# Substitutions in a nanobody against a Vagococcus RNA-binding protein

Target, an RNA-binding protein from Vagococcus (possibly a single domain): MAEELLALVLSGQKTGTSSAYQAYEDGDEPLPQVTDLSIILNGQGQPVCLIQTTSVEISPFNQVSEIQAFKEGEGDRTLAYWQTVHQEFWEREFQGSTLTFKPEMLIVYEEFKVIFQ

Starting nanobody, numbered sequentially along the chain: DVQLVESGGGSVQAGGSLRLSCAASGKISDDDLMGWFRQAPGKEREGVAAGVPSLDVTYYADSVKGRFTVSLDNAENTVYLQMNSLKPEDTALYYCAAMPSRRRGDRVIFRNSYWGQGTQVTVSS

Structure prediction before any mutation:
């Protein structure tokens, strides 16, 4: 995880995170569930904190709310910023694959709280 | 699958010590999260201490840091909680939990918790 995002989690500013739904299908991975615990690793693979998933919602990218963007805590915490950085991120992730970014693609949104740090 | 049985609870005076044990009936991986939780009457269950041996990490609630120590005996498939300098506010039903792990990128995810029935700890003033 990028050090900046991890600092936001540890400060309590970031309490939400998003991933592409297609990544779970392509990887044949189970979706996140409420009550999951996770240890977050830093860029050196070292454990930093333990979080608990408190909410999971799936919605199209173009229907992500201002509240979700605020809880993700990045930049100025606006929806416009969230959309810009996440579109750029997934466009890079999809390079060289059969996937393309679409505004209607499904996003898996998790909310979480830090249990231990 | 895995069954957990706690023991070692009891009554002690403030300042005393207790050692809780959690025996597992199945194989527990060094990658799994092992922890102790507690619940006092009328309160929500709270985390006390947890660790993952393969990551060499242990976590403690602020209220128990320096007083409690979690440890694992691989040979006996048993997790311990050493509780020193006990206070009346430590009075609770103590549960052991184990959670299988799965790595996903920069996260290690723990799901499908196994829980024991709990062991009572009572600390009198």
């Amino acid at each position: 995880m990028a050090e900046e995002l991890l600092a936001l989690v540890l400060s309590g500013q970031k309490t939400g995170t998003s991933s592409a739904y297609q990544a779970y299908e392509d990887g044949d991975e189970p979706l996140p569930q409420v009550t999951d615990l996770s240890i977050i690793l830093n860029g050196q693979g070292q454990p930093v904190c333990l979080i608990q998933t408190t909410s999971v919602e799936i919605s199209p990218f173009n229907q992500v709310s201002e509240i979700q963007a605020f809880k993700e805590g990045e930049g100025d915490r606006t929806l416009a910023y969230w959309q810009t950085v996440h579109q750029e991120f997934w466009e890079r992730e999809f390079q060289g694959s059969t996937l393309t970014f679409k505004p209607e693609m499904l996003i898996v949104y998790e909310e979480f709280k830090v249990i231990f740090q | 699958d895995v069954q957990l049985v706690e023991s070692g609870g009891g009554s002690v005076q403030a300042g005393g010590s207790l050692r809780l044990s959690c025996a597992a009936s199945g194989k527990i991986s060094d990658d799994d999260l092992m922890g102790w939780f507690r619940q006092a009457p009328g309160k929500e269950r709270e985390g006390v201490a947890a660790g993952v041996p393969s990551l060499d990490v242990t976590y403690y609630a602020d209220s128990v840091k320096g007083r409690f120590t979690v440890s694992l005996d691989n040979a006996e498939n048993t997790v311990y909680l050493q509780m020193n300098s006990l206070k009346p506010e430590d009075t609770a039903l103590y549960y052991c939990a184990a959670m299988p792990s799965r790595r996903r990128g920069d996260r290690v995810i723990f799901r499908n918790s196994y829980w024991g029935q709990g062991t009572q700890v009572t600390v009198s003033s």

All structures and effects on binding described here come from computational prediction, and none has been measured in the laboratory.

## Trial 1: R107V and I109Q

R107V and I109Q, both in CDR3, reduce predicted binding relative to the starting design, which remains the reference. Binder R107 hydrogen-bonds to target S38, lies against I40 and forms a salt bridge with E110. Valine can make neither polar interaction and only grazes the target. Q109 also makes little contact, whereas I109 rests against target D36. The lost arginine interactions are a plausible cause, although the two substitutions are not separated.

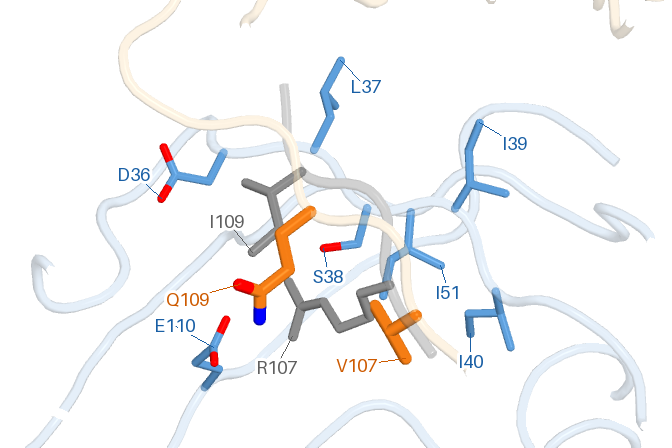
R107V and I109Q near target D36, S38, I40 and E110, with old side chains in gray, new ones in orange and target residues in blue. Each close-up shows one of several predicted models, with close polar atoms joined by dashes; the text counts only contacts that most of the models share.

## Trial 2: L33I, R104Q and R111V

With L33I in CDR1 and R104Q and R111V in CDR3, predicted binding is much weaker. The variant cannot be placed reliably, so only the old contacts are informative. Binder R104 hydrogen-bonds to target Y24 and pairs with E29, while R111 pairs with target D36 and hydrogen-bonds to the L31 backbone. Binder L33 is only marginally in contact. Removing two positive charges from an acidic surface probably accounts for much of the loss.

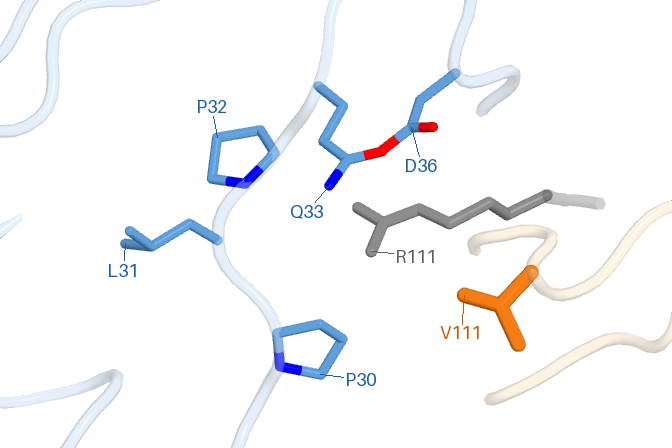
R111V beside target L31, Q33 and D36.

## Trial 3: Y59F and D106E

Predicted binding is essentially unchanged by Y59F in CDR2 and D106E in CDR3, and neither is kept. Binder Y59 covers a largely hydrophobic patch formed by target I39, C49, L50, F116 and Q117. Phenylalanine covers most of it, gaining V48 and losing Q117, which suggests that the hydroxyl is dispensable. Binder E106 gives up the aspartate's contacts with target M1 but retains the main-chain hydrogen bond to L41.

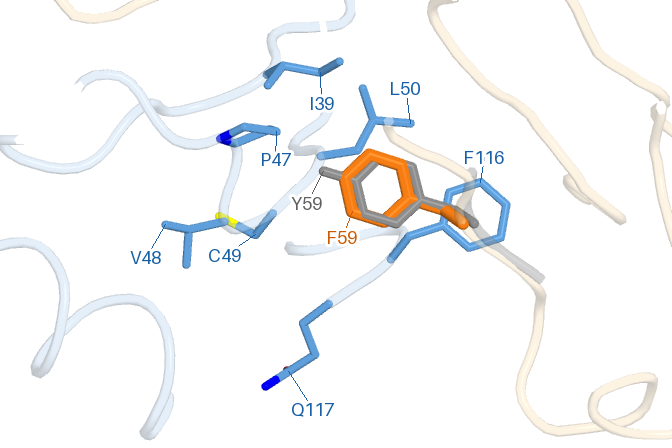
Y59F among target I39, V48, C49, L50, F116 and Q117.

## Trial 4: V108S and I109F

The CDR3 pair V108S and I109F scores far below the reference and yields no dependable model of the complex. In the reference, binder V108 shares a backbone hydrogen bond with target strand residue I39 and sets its side chain against L41. Both valine and isoleucine are β-branched and favor an extended backbone. Serine offers less hydrophobic surface and phenylalanine adds bulk beside target D36, so either could disturb this strand-like pairing.

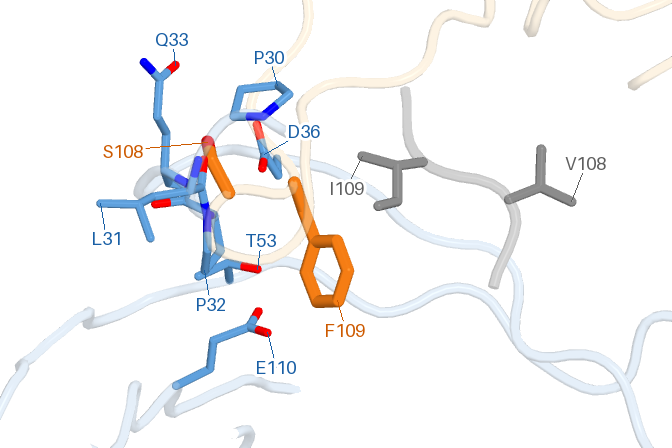
V108S and I109F, overlaid on the reference pose, with target P32, Q33, D36 and E110.

## Trial 5: L33V, D106V and R107E

Combining L33V in CDR1 with D106V and R107E in CDR3 sharply reduces predicted binding. No reliable binding geometry emerges. R107E puts a negative charge where the binder had a salt bridge to target E110, making repulsion a reasonable explanation. D106V also removes the carboxylate near target M1, and L33V shortens a peripheral side chain, so the charge reversal may not act alone.

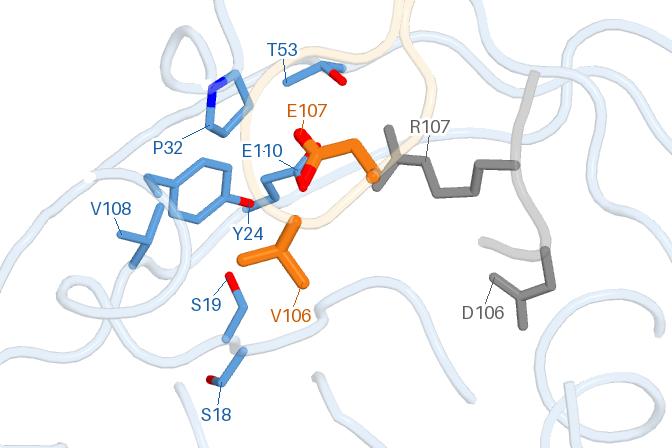
D106V and R107E, overlaid on the reference pose, with target S19, Y24, T53 and E110.

## Trial 6: D106N and S113G

Predicted binding is improved by D106N and S113G in CDR3, and this variant becomes the reference. Binder N106 keeps the main-chain hydrogen bond to target L41 and loses the contacts with M1. Position 113 has no persistent target contact as serine or glycine. The contacts therefore do not explain the gain. One less negative charge near an acidic target might help, as might greater backbone freedom at the base of the loop.

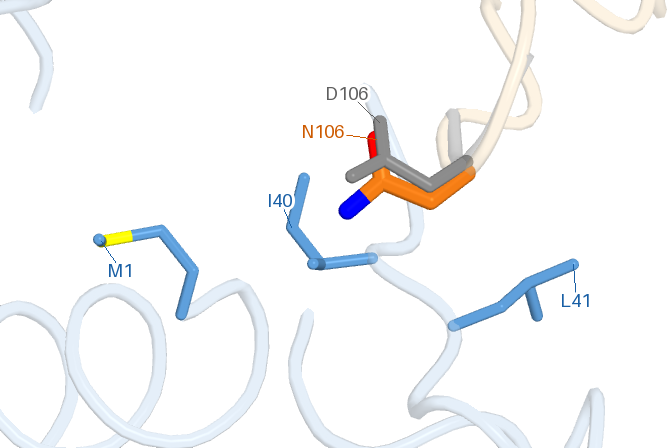
D106N beside target M1, I40 and L41.

## Trial 7: M99V and R107W

The variant carrying M99V and R107W, both in CDR3, scores below the reference. Binder W107 spreads over target T17, S38, I40, I51 and F112 but lacks the hydrogen bond to S38 and the salt bridge to E110. The shorter V99 loses methionine's contact with target L37, and binder Y59 loses touch with target C49 and Q117. The added aromatic contact evidently does not offset these losses.

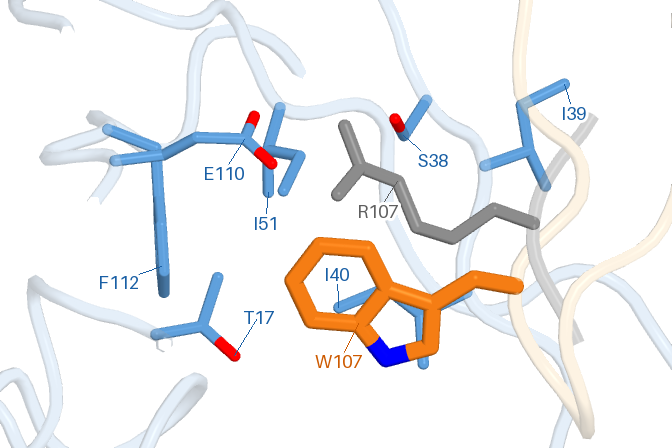
R107W among target T17, S38, I40, I51, E110 and F112.

## Trial 8: R102F and F110W

R102F and F110W in CDR3 make predicted binding much weaker. Binder F102 lies against target P30, as the arginine did. Binder W110 preserves phenylalanine's backbone hydrogen bond to target L37 and its packing with L37 and I39, and adds S38. Elsewhere, binder R104 loses its salt bridge to target E29, and Y59 covers less of its patch. The larger indole may shift the binder, although these local contacts alone would not suggest so large a drop.

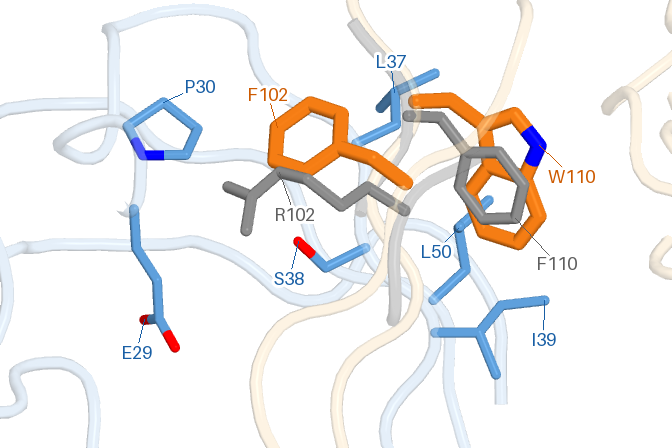
R102F and F110W with target E29, P30, L37, S38 and I39.

## Trial 9: F110Y and R111F

Predicted binding is reduced when CDR3 carries F110Y and R111F. Binder Y110 reproduces phenylalanine's contacts with target L37 and I39. F111, however, only brushes target D36, giving up the salt bridge, the hydrogen bond to the L31 backbone and the contact with Q33. An uncharged ring seems poorly suited to this polar site, though a cost from the new hydroxyl at 110 cannot be excluded.

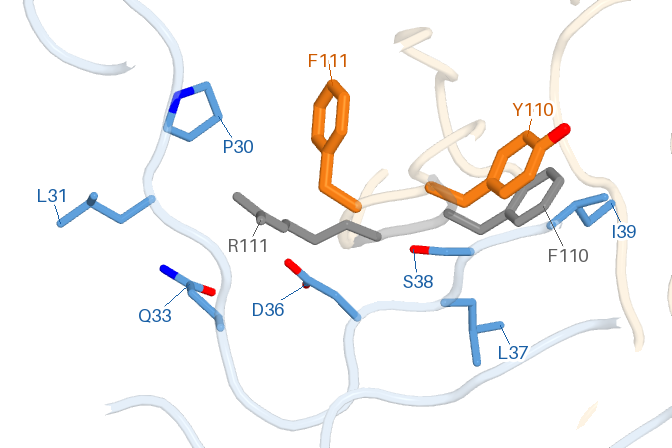
F110Y and R111F near target L31, Q33, D36, L37 and I39.

## Trial 10: L33G, Y59F and I109V

Together, L33G in CDR1, Y59F in CDR2 and I109V in CDR3 weaken predicted binding. Binder F59 retains all of tyrosine's contacts and adds target V48, and V109 still meets target D36. The clearest loss is at binder position 33, where the reference leucine touches target L50 and glycine makes no lasting contact. Since Y59F was tolerated in trial 3, L33G is the leading suspect, perhaps also because glycine loosens CDR1.

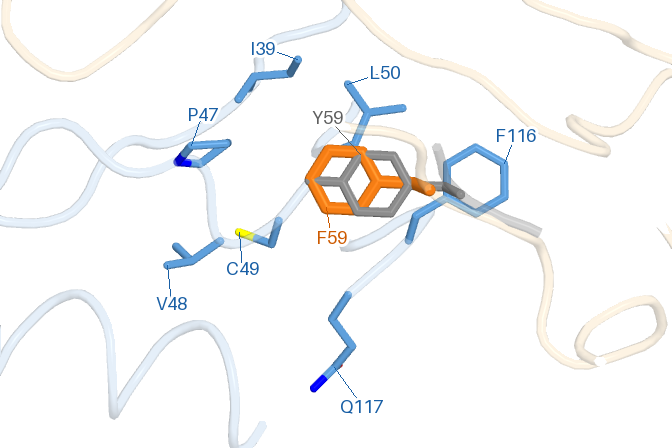
Y59F against target I39, V48, C49, L50, F116 and Q117.

## Trial 11: V108F and F110L

With V108F and F110L in CDR3, the design scores far below the reference. Both backbone hydrogen bonds, to target I39 and L37, persist. Binder F108 contacts target I39 in place of L41, L110 still reaches target L37 and I39, and binder I109 loses its contact with D36. Main-chain pairing thus appears insufficient by itself, and the fit of these side chains along the target strand probably matters too.

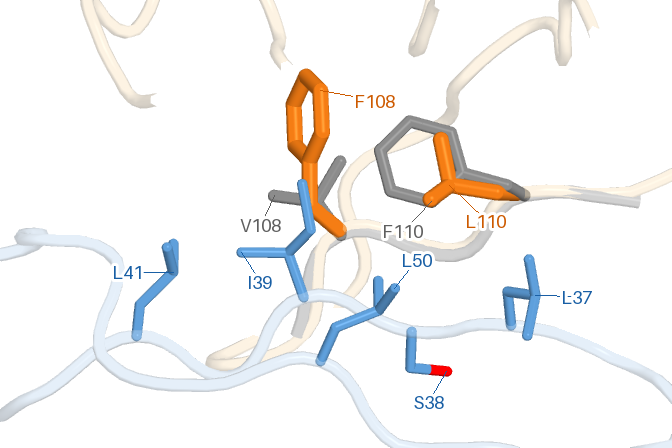
V108F and F110L along target L37, S38, I39 and L41.

## Trial 12: V57I and Y59W

The CDR2 substitutions V57I and Y59W leave predicted binding about the same and are not adopted. Binder I57 sits against target P47, as valine does. W59 keeps every tyrosine contact and extends to P47 as well. The patch appears to have room for a larger aromatic ring, with no evident benefit in this pairing.

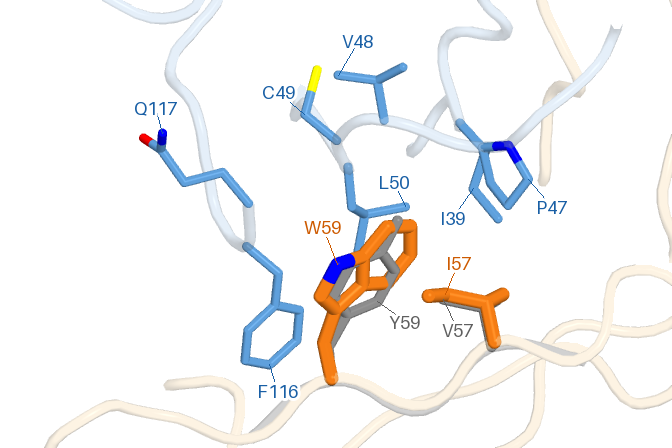
V57I and Y59W beside target I39, P47, C49, L50 and F116.

## Trial 13: D32W and M99I

D32W in CDR1 and M99I in CDR3 give stronger predicted binding, and both are carried into the new reference. Binder position 32 makes no consistent target contact before or after, and I99 touches target L37 more lightly than methionine does. No new contact accounts for the improvement. Removal of another negative charge or better support for the loops could contribute, but neither idea is tested separately.

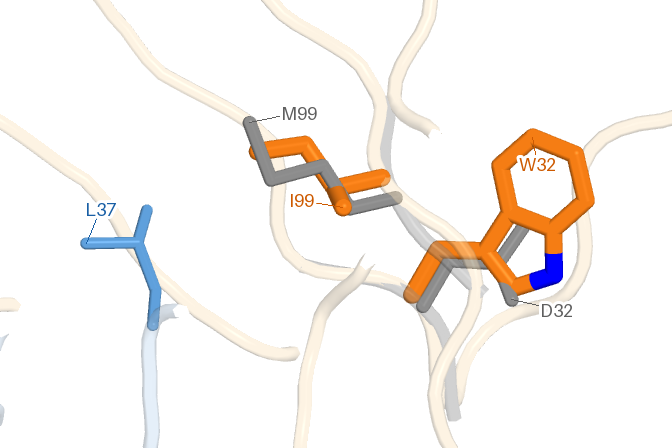
D32W and M99I, shown with target L37.

## Trial 14: V52D, R102S and R107S

Predicted binding falls steeply with V52D in CDR2 and R102S and R107S in CDR3. The complex is too uncertain for new contacts to be assigned. Serine at binder position 107 is too short to replace arginine's reach to target E110, and it is uncharged. V52D introduces a carboxylate near hydrophobic target I39, while R102S removes a positive charge near target D28 and E29. All three could be unfavorable.

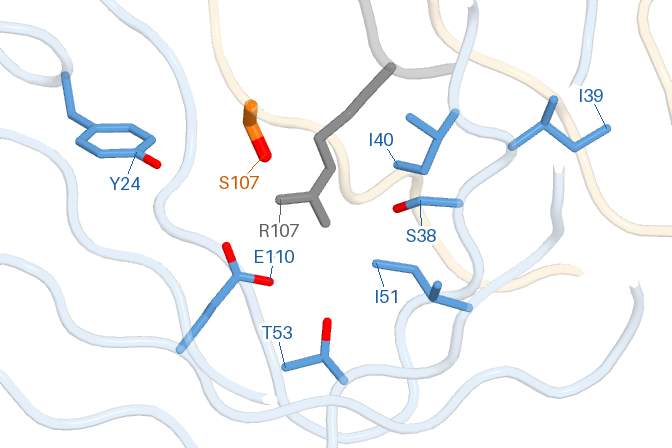
R107S, overlaid on the reference pose, near target S38, I40 and E110.

## Trial 15: P53Q, Y59W and R102F

The combination of P53Q and Y59W in CDR2 with R102F in CDR3 scores above the reference and replaces it. Binder W59 adds target P47 to its patch. F102 settles against target P30, a suitable partner for an aromatic ring, where arginine had only glancing contact in the preceding reference. Binder position 53 has no regular target contact as proline or glutamine, and F110 takes over from L33 in contacting target L50.

No single substitution can be credited, and Y59W brought no gain in trial 12. The tolerance of F102 here does point toward F110W as the cause of the drop in trial 8.

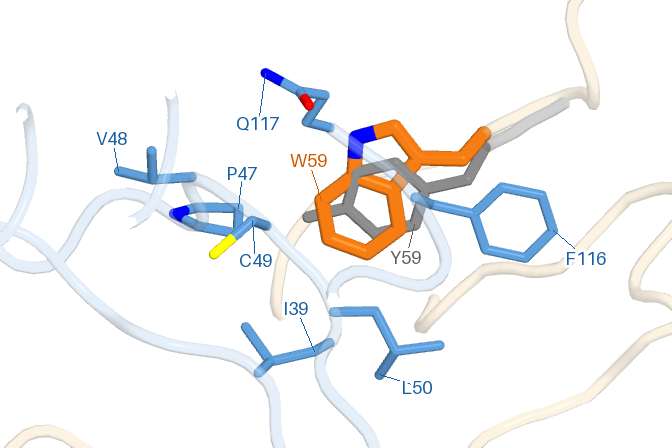
Y59W against target I39, P47, C49, L50, F116 and Q117.

## Trial 16: N106F, R107Y and F110I

Three CDR3 substitutions, N106F, R107Y and F110I, greatly reduce predicted binding. The variant has no trustworthy placement on the target. Phenylalanine at binder position 106 cannot make side-chain hydrogen bonds as asparagine can, and tyrosine at 107 cannot form the salt bridge to target E110. F110I removes the ring spanning target L37, I39 and L50. Their individual costs remain unresolved.

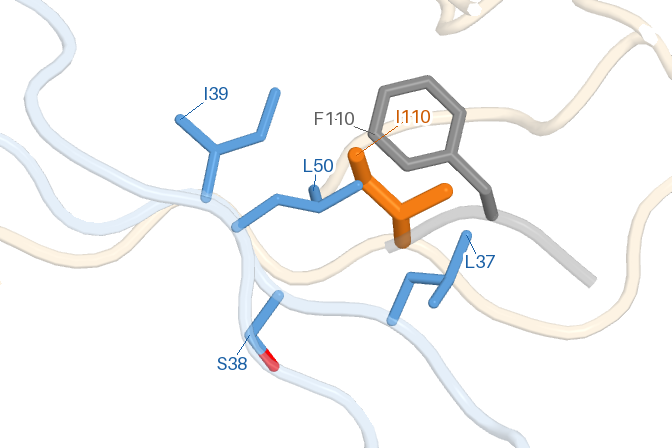
F110I near target L37, S38, I39 and L50.

## Trial 17: F110V and R111H

Predicted binding is far weaker with F110V and R111H in CDR3. Binder V110 keeps its hydrogen bond and packing with target L37 but no longer reaches I39 or L50. H111 hydrogen-bonds to target D36 and touches Q33, yet lacks the salt bridge and the bond to the L31 backbone. Binder V52 and V108 gain contact with target I39, apparently without making up for the missing ring and charge.

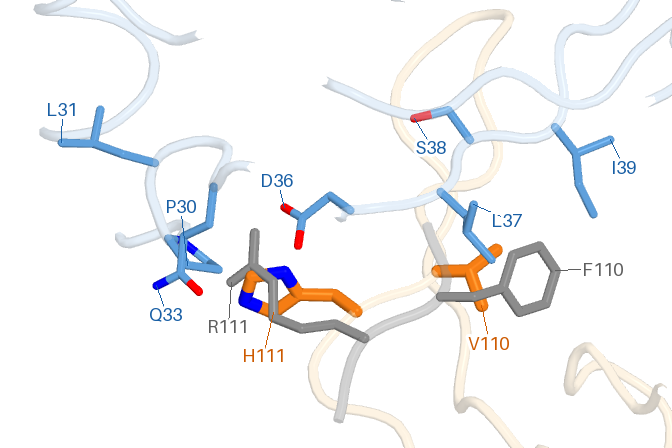
F110V and R111H with target L31, Q33, D36, L37 and I39.

## Trial 18: W59Y, N106D and I109V

W59Y in CDR2, with N106D and I109V in CDR3, leaves predicted binding effectively unchanged, so the reference stands. Binder Y59 loses target P47, D106 regains M1, and V109 maintains contact with D36. Binder R104 loses its salt bridge to target E29 and R107 its hydrogen bond to S38, so neither interaction seems indispensable. Two of these substitutions restore starting residues, which cautions against attributing the earlier gains to W59 or N106 alone.

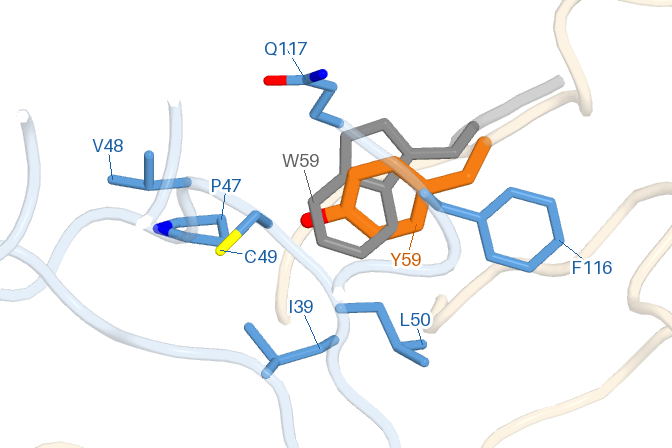
W59Y among target I39, P47, C49, L50, F116 and Q117.

## Final design

The best design is that of trial 15, carrying D32W, P53Q, Y59W, M99I, R102F, D106N and S113G. Its predicted binding is much stronger than that of the starting nanobody, and its interface is modelled with confidence.

Final sequence: DVQLVESGGGSVQAGGSLRLSCAASGKISDDWLMGWFRQAPGKEREGVAAGVQSLDVTWYADSVKGRFTVSLDNAENTVYLQMNSLKPEDTALYYCAAIPSFRRGNRVIFRNGYWGQGTQVTVSS

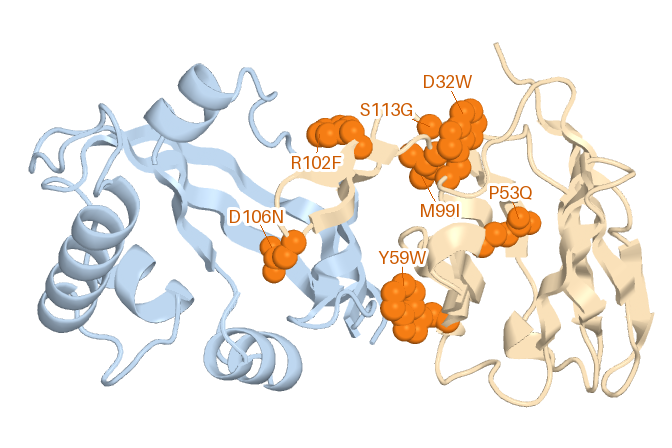
The final complex, with the target in pale blue, the binder in pale orange and side chains that differ from the start as orange spheres.

## What the predictions favor

The predictions favor a CDR3 that runs alongside the target strand, with the backbone of binder residues 106, 108 and 110 hydrogen-bonded to target L41, I39 and L37. The preferred side chains are a compact valine at 108, isoleucine or valine at 109, and phenylalanine at 110, over target L37, I39 and L50. Arginines at binder positions 107 and 111 complement target E110 and D36. Binder R104 faces target Y24 and E29, though the evidence for its importance is thinner.

Binder position 59 accepts tyrosine, phenylalanine or tryptophan on the patch around target I39, L50 and F116. Position 106 tolerates asparagine, aspartate or glutamate, and phenylalanine at 102 suits target P30. The improvements come from sets of substitutions that leave binder residues 107 to 111 intact, several at positions with little direct contact.

The changes to avoid are removal or reversal of the charges at binder positions 107 and 111 and replacement of V108 or F110, with caution also warranted at L33. Every variant altered at these positions has weaker predicted binding, although each also carries at least one other substitution.